Antibody mutations against the TrkA RCK C-terminal domain

This site posed the problem of covering exposed hydrophobic side chains while accommodating the charges beside them. Isoleucine, leucine and tyrosine lay on strands bordered by aspartates and glutamates, with an arginine among them. The target was the RCK C-terminal domain of the Trk system potassium uptake protein TrkA homolog from Methanocaldococcus jannaschii, and the binder was an antibody Fv. All structures and binding outcomes here came from computational prediction, not measurement.

Target sequence: LDLAIVGRGEAEILEFIIPEKAKVVNKKIKELGRPQDYLIIAIYDGDELKIPSGDTELKSGDRVLVLVKKDAADAIRKMFLE

Starting Fv: VH: QVQLVQSGAEVKKPGASVKVSCKASGYDFRLYFIHWVRQAPGQGLEWMGRILSLVGFIKYAPRLQDRVTMTRDTSTSTVYMELSSLRSEDTAVYYCARPGNKNKYYWGQGTTVTVSS VL: DVVMTQSPLSLPVTLGQPASISCKSSQSLLLSNGGNFLNWFQQRPGQSPRRLIYWRSGQYSGVPDRFSGSGSGTDFTLKISRVEAEDVGVYYCMQDLVPPDTFGQGTRLEIK

Predicted complex (target, then binder):
Amino acid sequence: LDLAIVGRGEAEILEFIIPEKAKVVNKKIKELGRPQDYLIIAIYDGDELKIPSGDTELKSGDRVLVLVKKDAADAIRKMFLE
Amino acid sequence: QVQLVQSGAEVKKPGASVKVSCKASGYDFRLYFIHWVRQAPGQGLEWMGRILSLVGFIKYAPRLQDRVTMTRDTSTSTVYMELSSLRSEDTAVYYCARPGNKNKYYWGQGTTVTVSS
Amino acid sequence: DVVMTQSPLSLPVTLGQPASISCKSSQSLLLSNGGNFLNWFQQRPGQSPRRLIYWRSGQYSGVPDRFSGSGSGTDFTLKISRVEAEDVGVYYCMQDLVPPDTFGQGTRLEIK
């Protein structure tokens, strides 16, 4: 994490629940595009923490916290929801 | 064993502020949300907000967002809820709670805040 | 905000008989994976709440088998198959899909 960027409001944290029809369902984190624009901070299957790694698969219903650059937020939002 | 231990009861006058603490133990404090829920006498439960200590990620209930502040101190594994501009209707028991491993919900013992003139 | 509506608000029950509590949400709580973000909490007199049922029908270790949850979408039910004296308290449904998390008004269960 870049604390200086977060501290100056140049990044934000987004929270998503992965929809069933999202293109990211069943993909591993390492298979997603735009890796320089975001960092997955945590994934919760219900209340159960899944430690994110490149091999972690995203599932419908996962609650995901993502740190994004503000100028990429809309694109990243679409990547996880659509 | 997960434990949430809250600070003691408070009596406040209208217009003052109160800050309630919740000290967590028995798990990695940084990795789980802690929620604040209050219960006015004879009333139901009202969600006030939540904080994830790892990155200071906070969501407040919209009804309270102008008056509530949540903070954390990772060195003592403690979260704080501060409610300002107190009114008599803020008289309640204030709980911290952590959603659970295996879906238990761990609750603090509650902190009674009384607002009276 | 998602409004959670419980009925009845007061539920006197004869010991050993079944009890049923309804909870309706103002929006669907159903995820496409079949999960629903509906929880049931029990608060015994003088105690902090505890969660009985997670996400409609999930059960925790240590919760008696006589408690069960059912329903989907907007309509949910908590059932107690045979009420025992220790079941006295207030029961709340709660949704945690859409912030703010919201509770029903509570149902006070008493032995008559």

Residues are numbered sequentially along each chain. Antibody residues are marked heavy or light, and all others belong to the target. Each trial was built on and compared with the template, the best design up to that point.

1. Light L31V + D96N changed a CDR-L1 leucine that rested on Ile17 and Gly61, and a CDR-L3 aspartate that lay near Asp47 and hydrogen-bonded through its backbone to Arg63. The pair was predicted to boost binding and became the template. Light Val31 retained only the Gly61 contact, while light Asn96 kept the bond to Arg63. Relief of repulsion from Asp47 was a likely benefit, though neither mutation was tested alone.

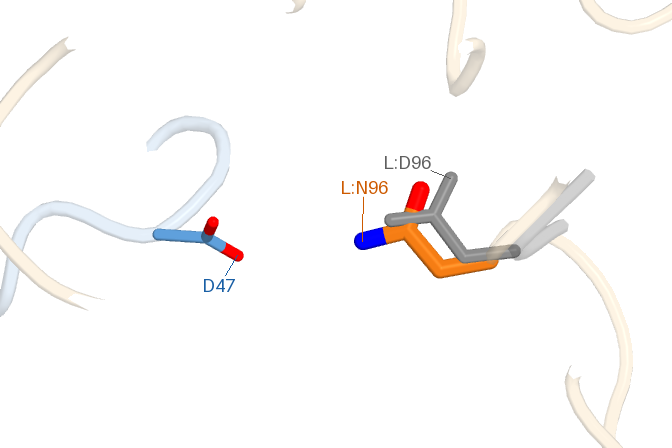
Light D96N beside Asp47, with the old side chain gray, the new one orange and the target blue. These views use one predicted model apiece and draw its polar contacts as dashes; some don't hold up in repeat predictions, and the text doesn't count them.

2. Heavy L31Y + light F37W replaced a leucine that touched Leu49 and bonded through its backbone to Tyr44, and a phenylalanine lying against Ile17. Predicted affinity hardly moved, and the template stayed. Heavy Tyr31 additionally reached Ile51, and light Trp37 left Ile17 for Gly46 and Arg63. Lost packing elsewhere, including heavy Phe33 on Leu65, may have offset the gains.

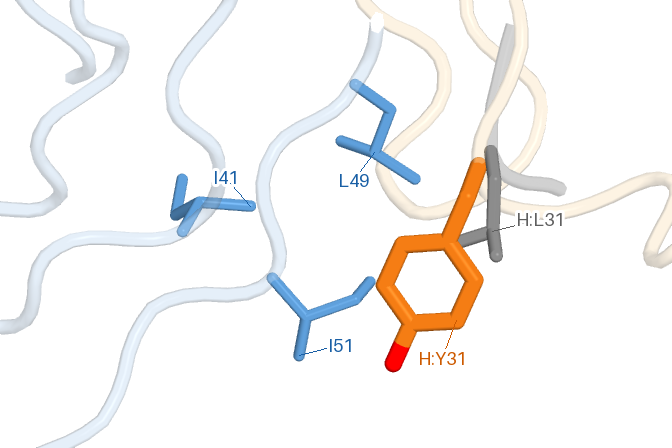
Heavy L31Y with Ile41, Leu49 and Ile51.

3. Heavy R50H + light L97W altered an arginine that formed a salt bridge with Glu15 close to Arg63, and a leucine that grazed Ile17 and Arg63. The predicted effect was neutral, so neither was kept. The pose shifted, heavy His50 only brushed Glu15, and light Trp97 settled on Ile17. Added packing and reduced repulsion perhaps balanced the missing salt bridge.

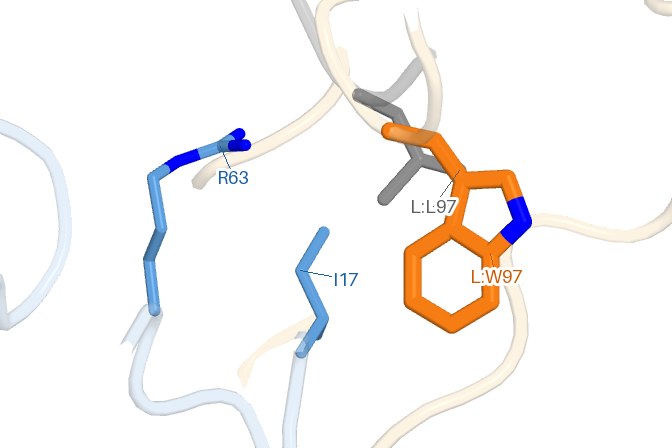
Light L97W with Ile17 and Arg63.

4. Heavy V55L + light Y54N involved a CDR-H2 valine seated on Ile13 and Ile41, and a framework tyrosine in marginal contact with Asp47. This was computed to be unfavorable and was dropped. Heavy Leu55 traded Ile41 for Val6, and light Asn54 made no lasting contact. The longer leucine may have fitted the patch less well, or the tyrosine may have supported nearby loops.

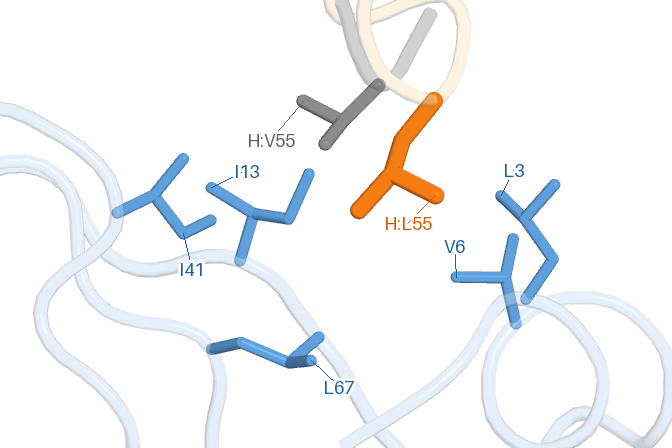
Heavy V55L among Leu3, Val6, Ile13, Ile41 and Leu67.

5. Light G35I added a side chain at a CDR-L1 position with no persistent target contact. Predicted affinity rose, and the mutation entered the template. Light Ile35 merely skimmed Ser60, but light Val31 moved from Gly61 onto Ile17. Replacing a flexible glycine with a branched residue plausibly steered the loop toward this hydrophobic contact.

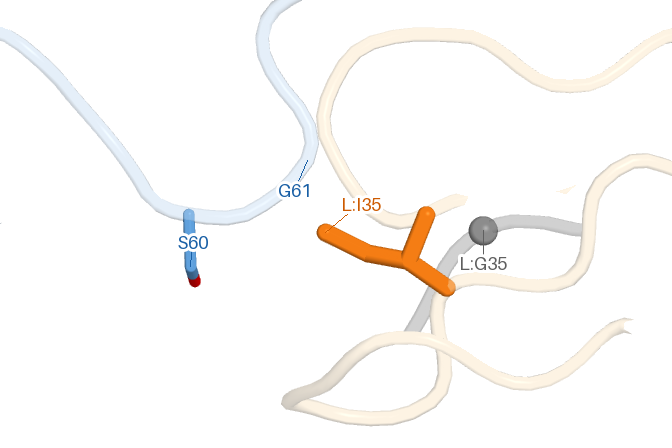
Light G35I with Ser60 and Gly61.

6. Light N33P + Y60S changed residues in CDR-L1 and CDR-L2, neither of which steadily touched the target in the template. The predicted effect was slightly positive, and both were carried forward. Light Pro33 lay against Glu20 and light Phe37 gained Gly61, while light Ser60 remained out of contact. Proline may have helped by stiffening the loop.

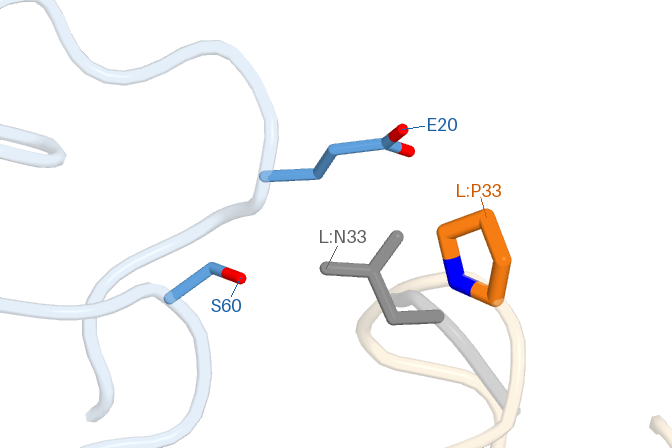
Light N33P with Glu20 and Ser60.

7. Heavy R50N + N103H replaced the arginine paired with Glu15 and a CDR-H3 asparagine whose backbone bonded to Glu48. Predicted binding was essentially unchanged, and the template stood. Heavy Asn50 lost contact, and heavy His103 only grazed Glu48, which also lost its bond to heavy Lys102. Heavy Lys59 took over the Glu15 salt bridge, which may have compensated.

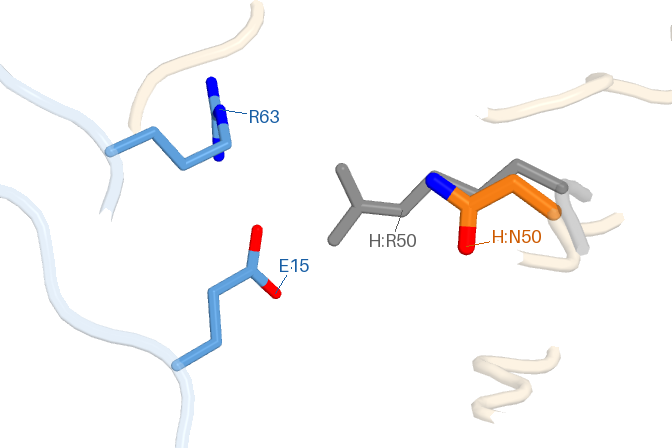
Heavy R50N with Glu15 and Arg63.

8. Light V31L + P33N restored two starting residues where valine touched Ile17 and proline touched Glu20. Predicted affinity fell sharply, and the pair was discarded. No reliable pose emerged, so contacts could not explain the loss. Since the starting design accommodated both residues, their effect probably depended on intervening changes, such as light Ile35.

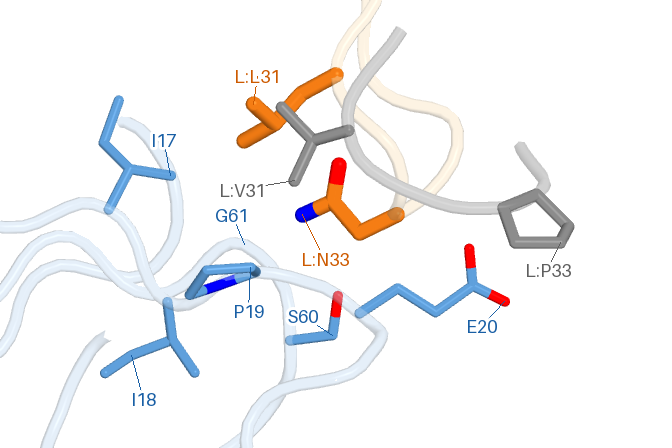
Light V31L + P33N with Ile17, Glu20, Ser60 and Gly61.

9. Heavy L52Y + L54V exchanged two CDR-H2 leucines, the first loosely touching Tyr44 and Leu65, the second Ile41. The mutations were predicted to diminish binding and were not retained. Heavy Tyr52 hydrogen-bonded to Glu15 and pressed against Tyr44, Arg63 and Leu65, while heavy Val54 brushed Leu49. However, the pose shifted, breaking the bond from heavy Leu31 to Tyr44 and the packing of heavy Phe33 on Leu65. The bulky ring may have gained its contacts at its neighbors' expense.

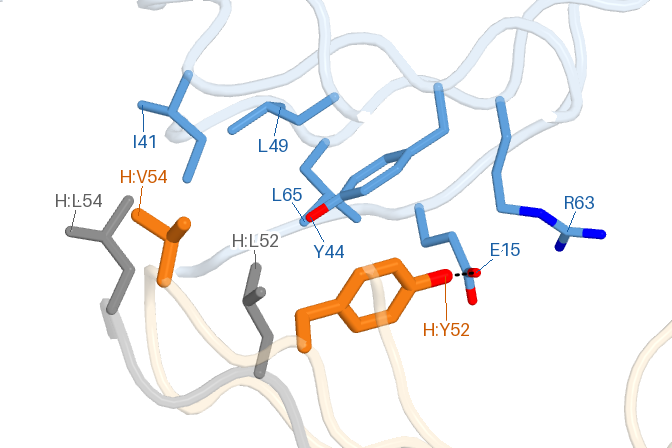
Heavy L52Y + L54V with Glu15, Ile41, Tyr44, Leu49, Arg63 and Leu65.

10. Heavy N103R + light V31Y enlarged the asparagine bonded to Glu48 and the valine on Ile17. The predicted effect was strongly negative, leaving the template in place. The complex could not be modelled with confidence. Crowding by tyrosine in CDR-L1 was one possible cause, but the arginine could not be excluded.

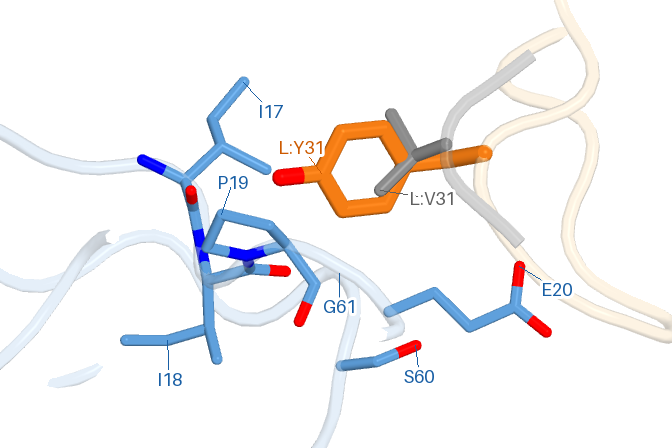
Light V31Y with Ile17, Pro19, Glu20, Ser60 and Gly61.

11. Heavy G56N + light G34D + light Q59R changed three loop residues that lacked stable target contacts. The combination was computed to be favorable and became the template. None of the new residues engaged the target, although light Val31 gained a backbone-to-backbone hydrogen bond with Glu20 and light Ser32 lost its bond to Ser60. An indirect effect on loop shape was plausible, but could not be assigned to one mutation.

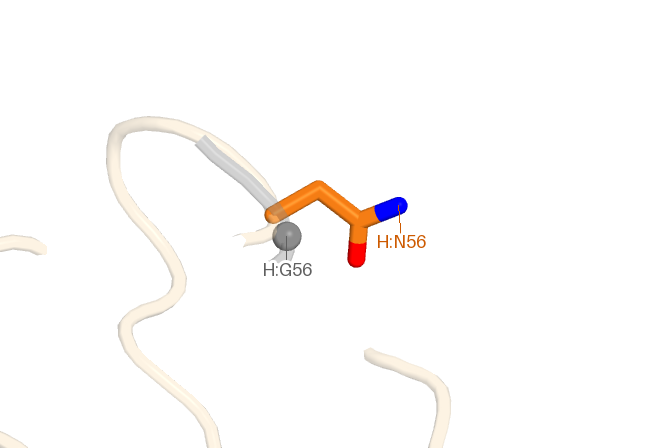
Heavy G56N, with no target residue near enough to draw.

12. Heavy S53A + light P99V affected CDR-H2 and CDR-L3 positions that made no sustained contact with the target. Predicted affinity rose slightly, and both were adopted. The contacts stayed the same and offered no explanation for the gain.

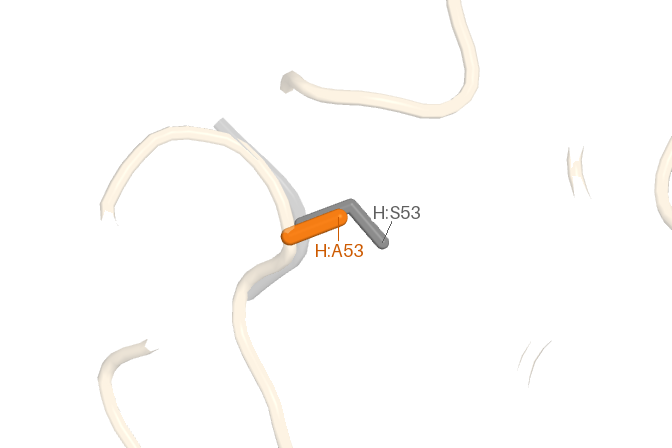
Heavy S53A, with no target residue within drawing range.

13. Heavy L31M + light V31H replaced the leucine contacting Tyr44 and Leu49, and the valine that touched Ile17 and bonded to the Glu20 backbone. The predicted effect was negative, and the template was kept. Heavy Met31 preserved the leucine's contacts. Light His31 gave up the valine's and instead hydrogen-bonded to Ile18, Ser60 and Gly61, while light Pro33 came off Glu20. The new polar bonds apparently did not repay the disturbance to CDR-L1.

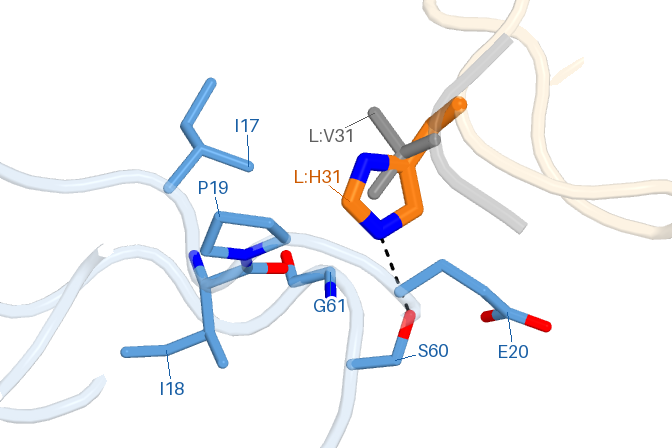
Light V31H with Ile17, Ile18, Pro19, Glu20, Ser60 and Gly61.

14. Heavy F57K + G100Q changed a phenylalanine spanning Ile13, Glu15 and Leu65, and a glycine at the fringe of Asp47 and Glu48. This was predicted to diminish binding greatly and was set aside. Heavy Lys57 made only a hydrogen bond to the Ile13 backbone, and heavy Gln100 leaned on Glu48. Light Val31 and light Leu97 both lost their packing on Ile17. Poorer coverage of the hydrophobic strand surface was the likely cost.

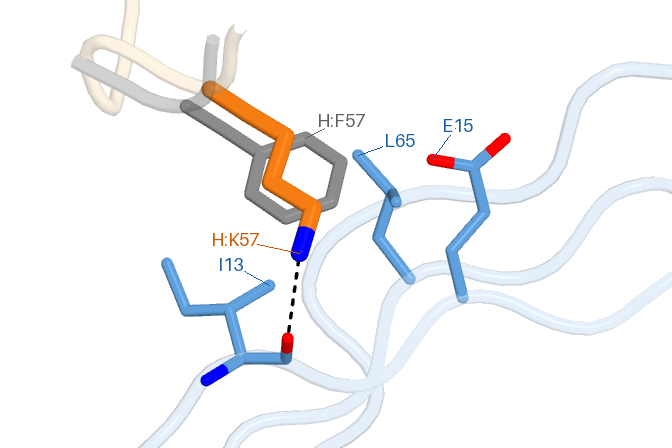
Heavy F57K with Ile13, Glu15 and Leu65.

15. Heavy L54H + V55F + P99K altered a leucine brushing Leu3 and Ile41, the valine on Ile13 and Ile41, and a proline against Asp47. The set was computed to be highly unfavorable and was not kept. Heavy His54 lost contact, heavy Phe55 kept both isoleucines, and heavy Lys99 stayed on Asp47 but brought positive charge near Arg63. Repulsion, added bulk or loss of the proline's rigidity could each have contributed.

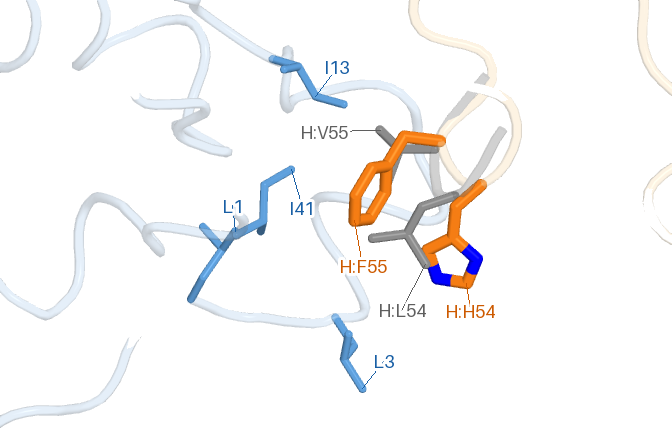
Heavy V55F + L54H with Leu1, Leu3, Ile13 and Ile41.

16. Light S32K + L97M replaced a serine against Glu20 and a leucine on Ile17. Predicted affinity fell, so the template remained. Both new residues kept those partners, but light Lys32 formed no salt bridge with Glu20. Light Val31 lost both its Ile17 packing and its Glu20 bond, suggesting that CDR-L1 had been unseated.

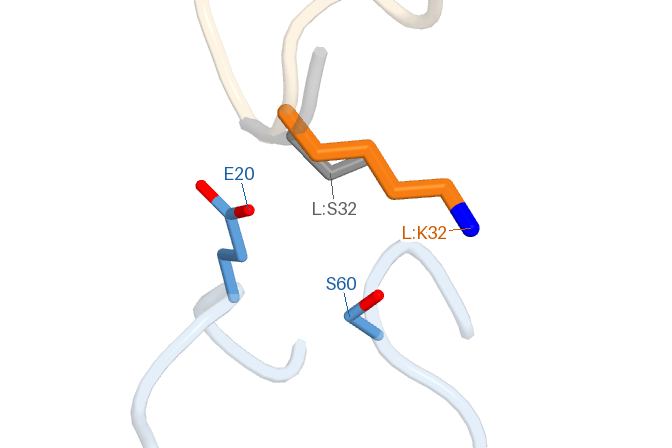
Light S32K with Glu20 and Ser60.

17. Heavy N103D + light N96D made acids of two asparagines whose backbones bonded to Glu48 and Arg63, respectively. The pair was predicted to diminish binding and was dropped. Heavy Asp103 disengaged, while light Asp96 kept its bond but again placed negative charge near Asp47. Heavy Lys102 exchanged its Glu48 bond for a salt bridge with Asp45. Repulsion from this acidic turn was a likely cause, consistent with trial 1.

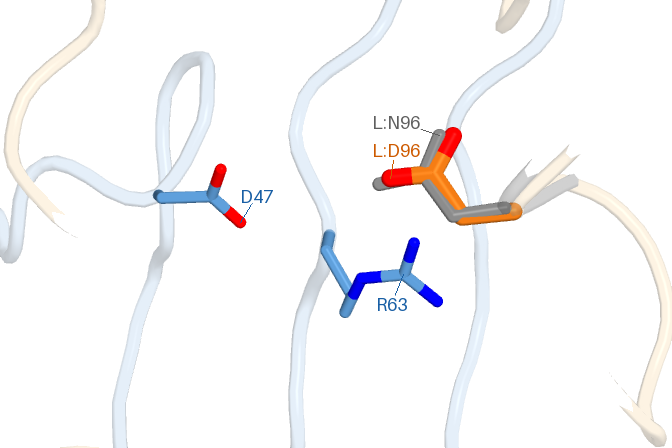
Light N96D with Asp47 and Arg63.

18. Heavy F57Y + light V31L + light P33D changed the ring over Ile13, Glu15 and Leu65, the valine engaging Ile17 and Glu20, and the proline on Glu20. Predicted affinity fell steeply, and none was retained. Heavy Tyr57 preserved the packing and added a hydrogen bond to Glu15. Light Leu31 kept Ile17 but lost the Glu20 backbone bond, and light Asp33 bonded to Ser60 while bringing its charge close to Glu20. The CDR-L1 mutations therefore seemed the likelier cause.

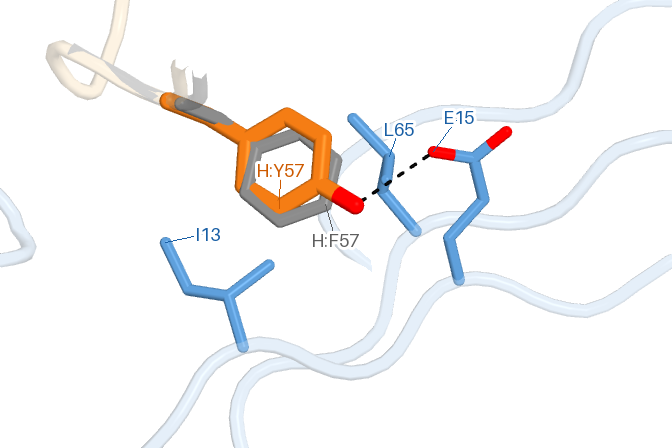
Heavy F57Y with Ile13, Glu15 and Leu65.

The best design was the template established in trial 12, with a confidently modelled interface and predicted binding far better than at the start. It carried heavy S53A + G56N and light L31V + N33P + G34D + G35I + Q59R + Y60S + D96N + P99V.

Final Fv: VH: QVQLVQSGAEVKKPGASVKVSCKASGYDFRLYFIHWVRQAPGQGLEWMGRILALVNFIKYAPRLQDRVTMTRDTSTSTVYMELSSLRSEDTAVYYCARPGNKNKYYWGQGTTVTVSS VL: DVVMTQSPLSLPVTLGQPASISCKSSQSLLVSPDINFLNWFQQRPGQSPRRLIYWRSGRSSGVPDRFSGSGSGTDFTLKISRVEAEDVGVYYCMQNLVVPDTFGQGTRLEIK

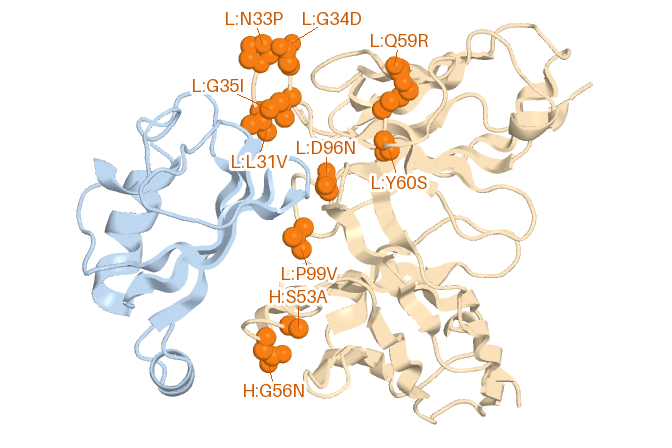
The whole final complex, with the target pale blue, the binder pale orange and side chains that differ from the start as orange spheres.

The predictions favored hydrophobic cover over the strands: an aromatic ring at heavy 57 across Ile13, Glu15 and Leu65, heavy Phe33 on Tyr44 and Leu65, and a compact valine at heavy 55 on Ile13 and Ile41. Heavy Leu31 and heavy Tyr32 covered Leu49, while light Val31, light Phe37 and light Leu97 gathered around Ile17. In CDR-L1, the preferred arrangement placed small residues, light Val31, light Ser32 and light Pro33, along Glu20, together with light Ile35, the only mutation whose predicted benefit was isolated.

At the acidic turn, the favored design bonded to Glu48 through the backbone of heavy 101 to 103, and met Asp47 with heavy Pro99 and a salt bridge from light Arg51, keeping light 96 neutral. Heavy Arg50 appeared replaceable. Although the evidence came from combined mutations, the predictions argued against larger residues at light 31 or heavy 55, lysine at heavy 57, heavy 99 or light 32, and acids at light 33, light 96 or heavy 103, next to the target's own carboxylates.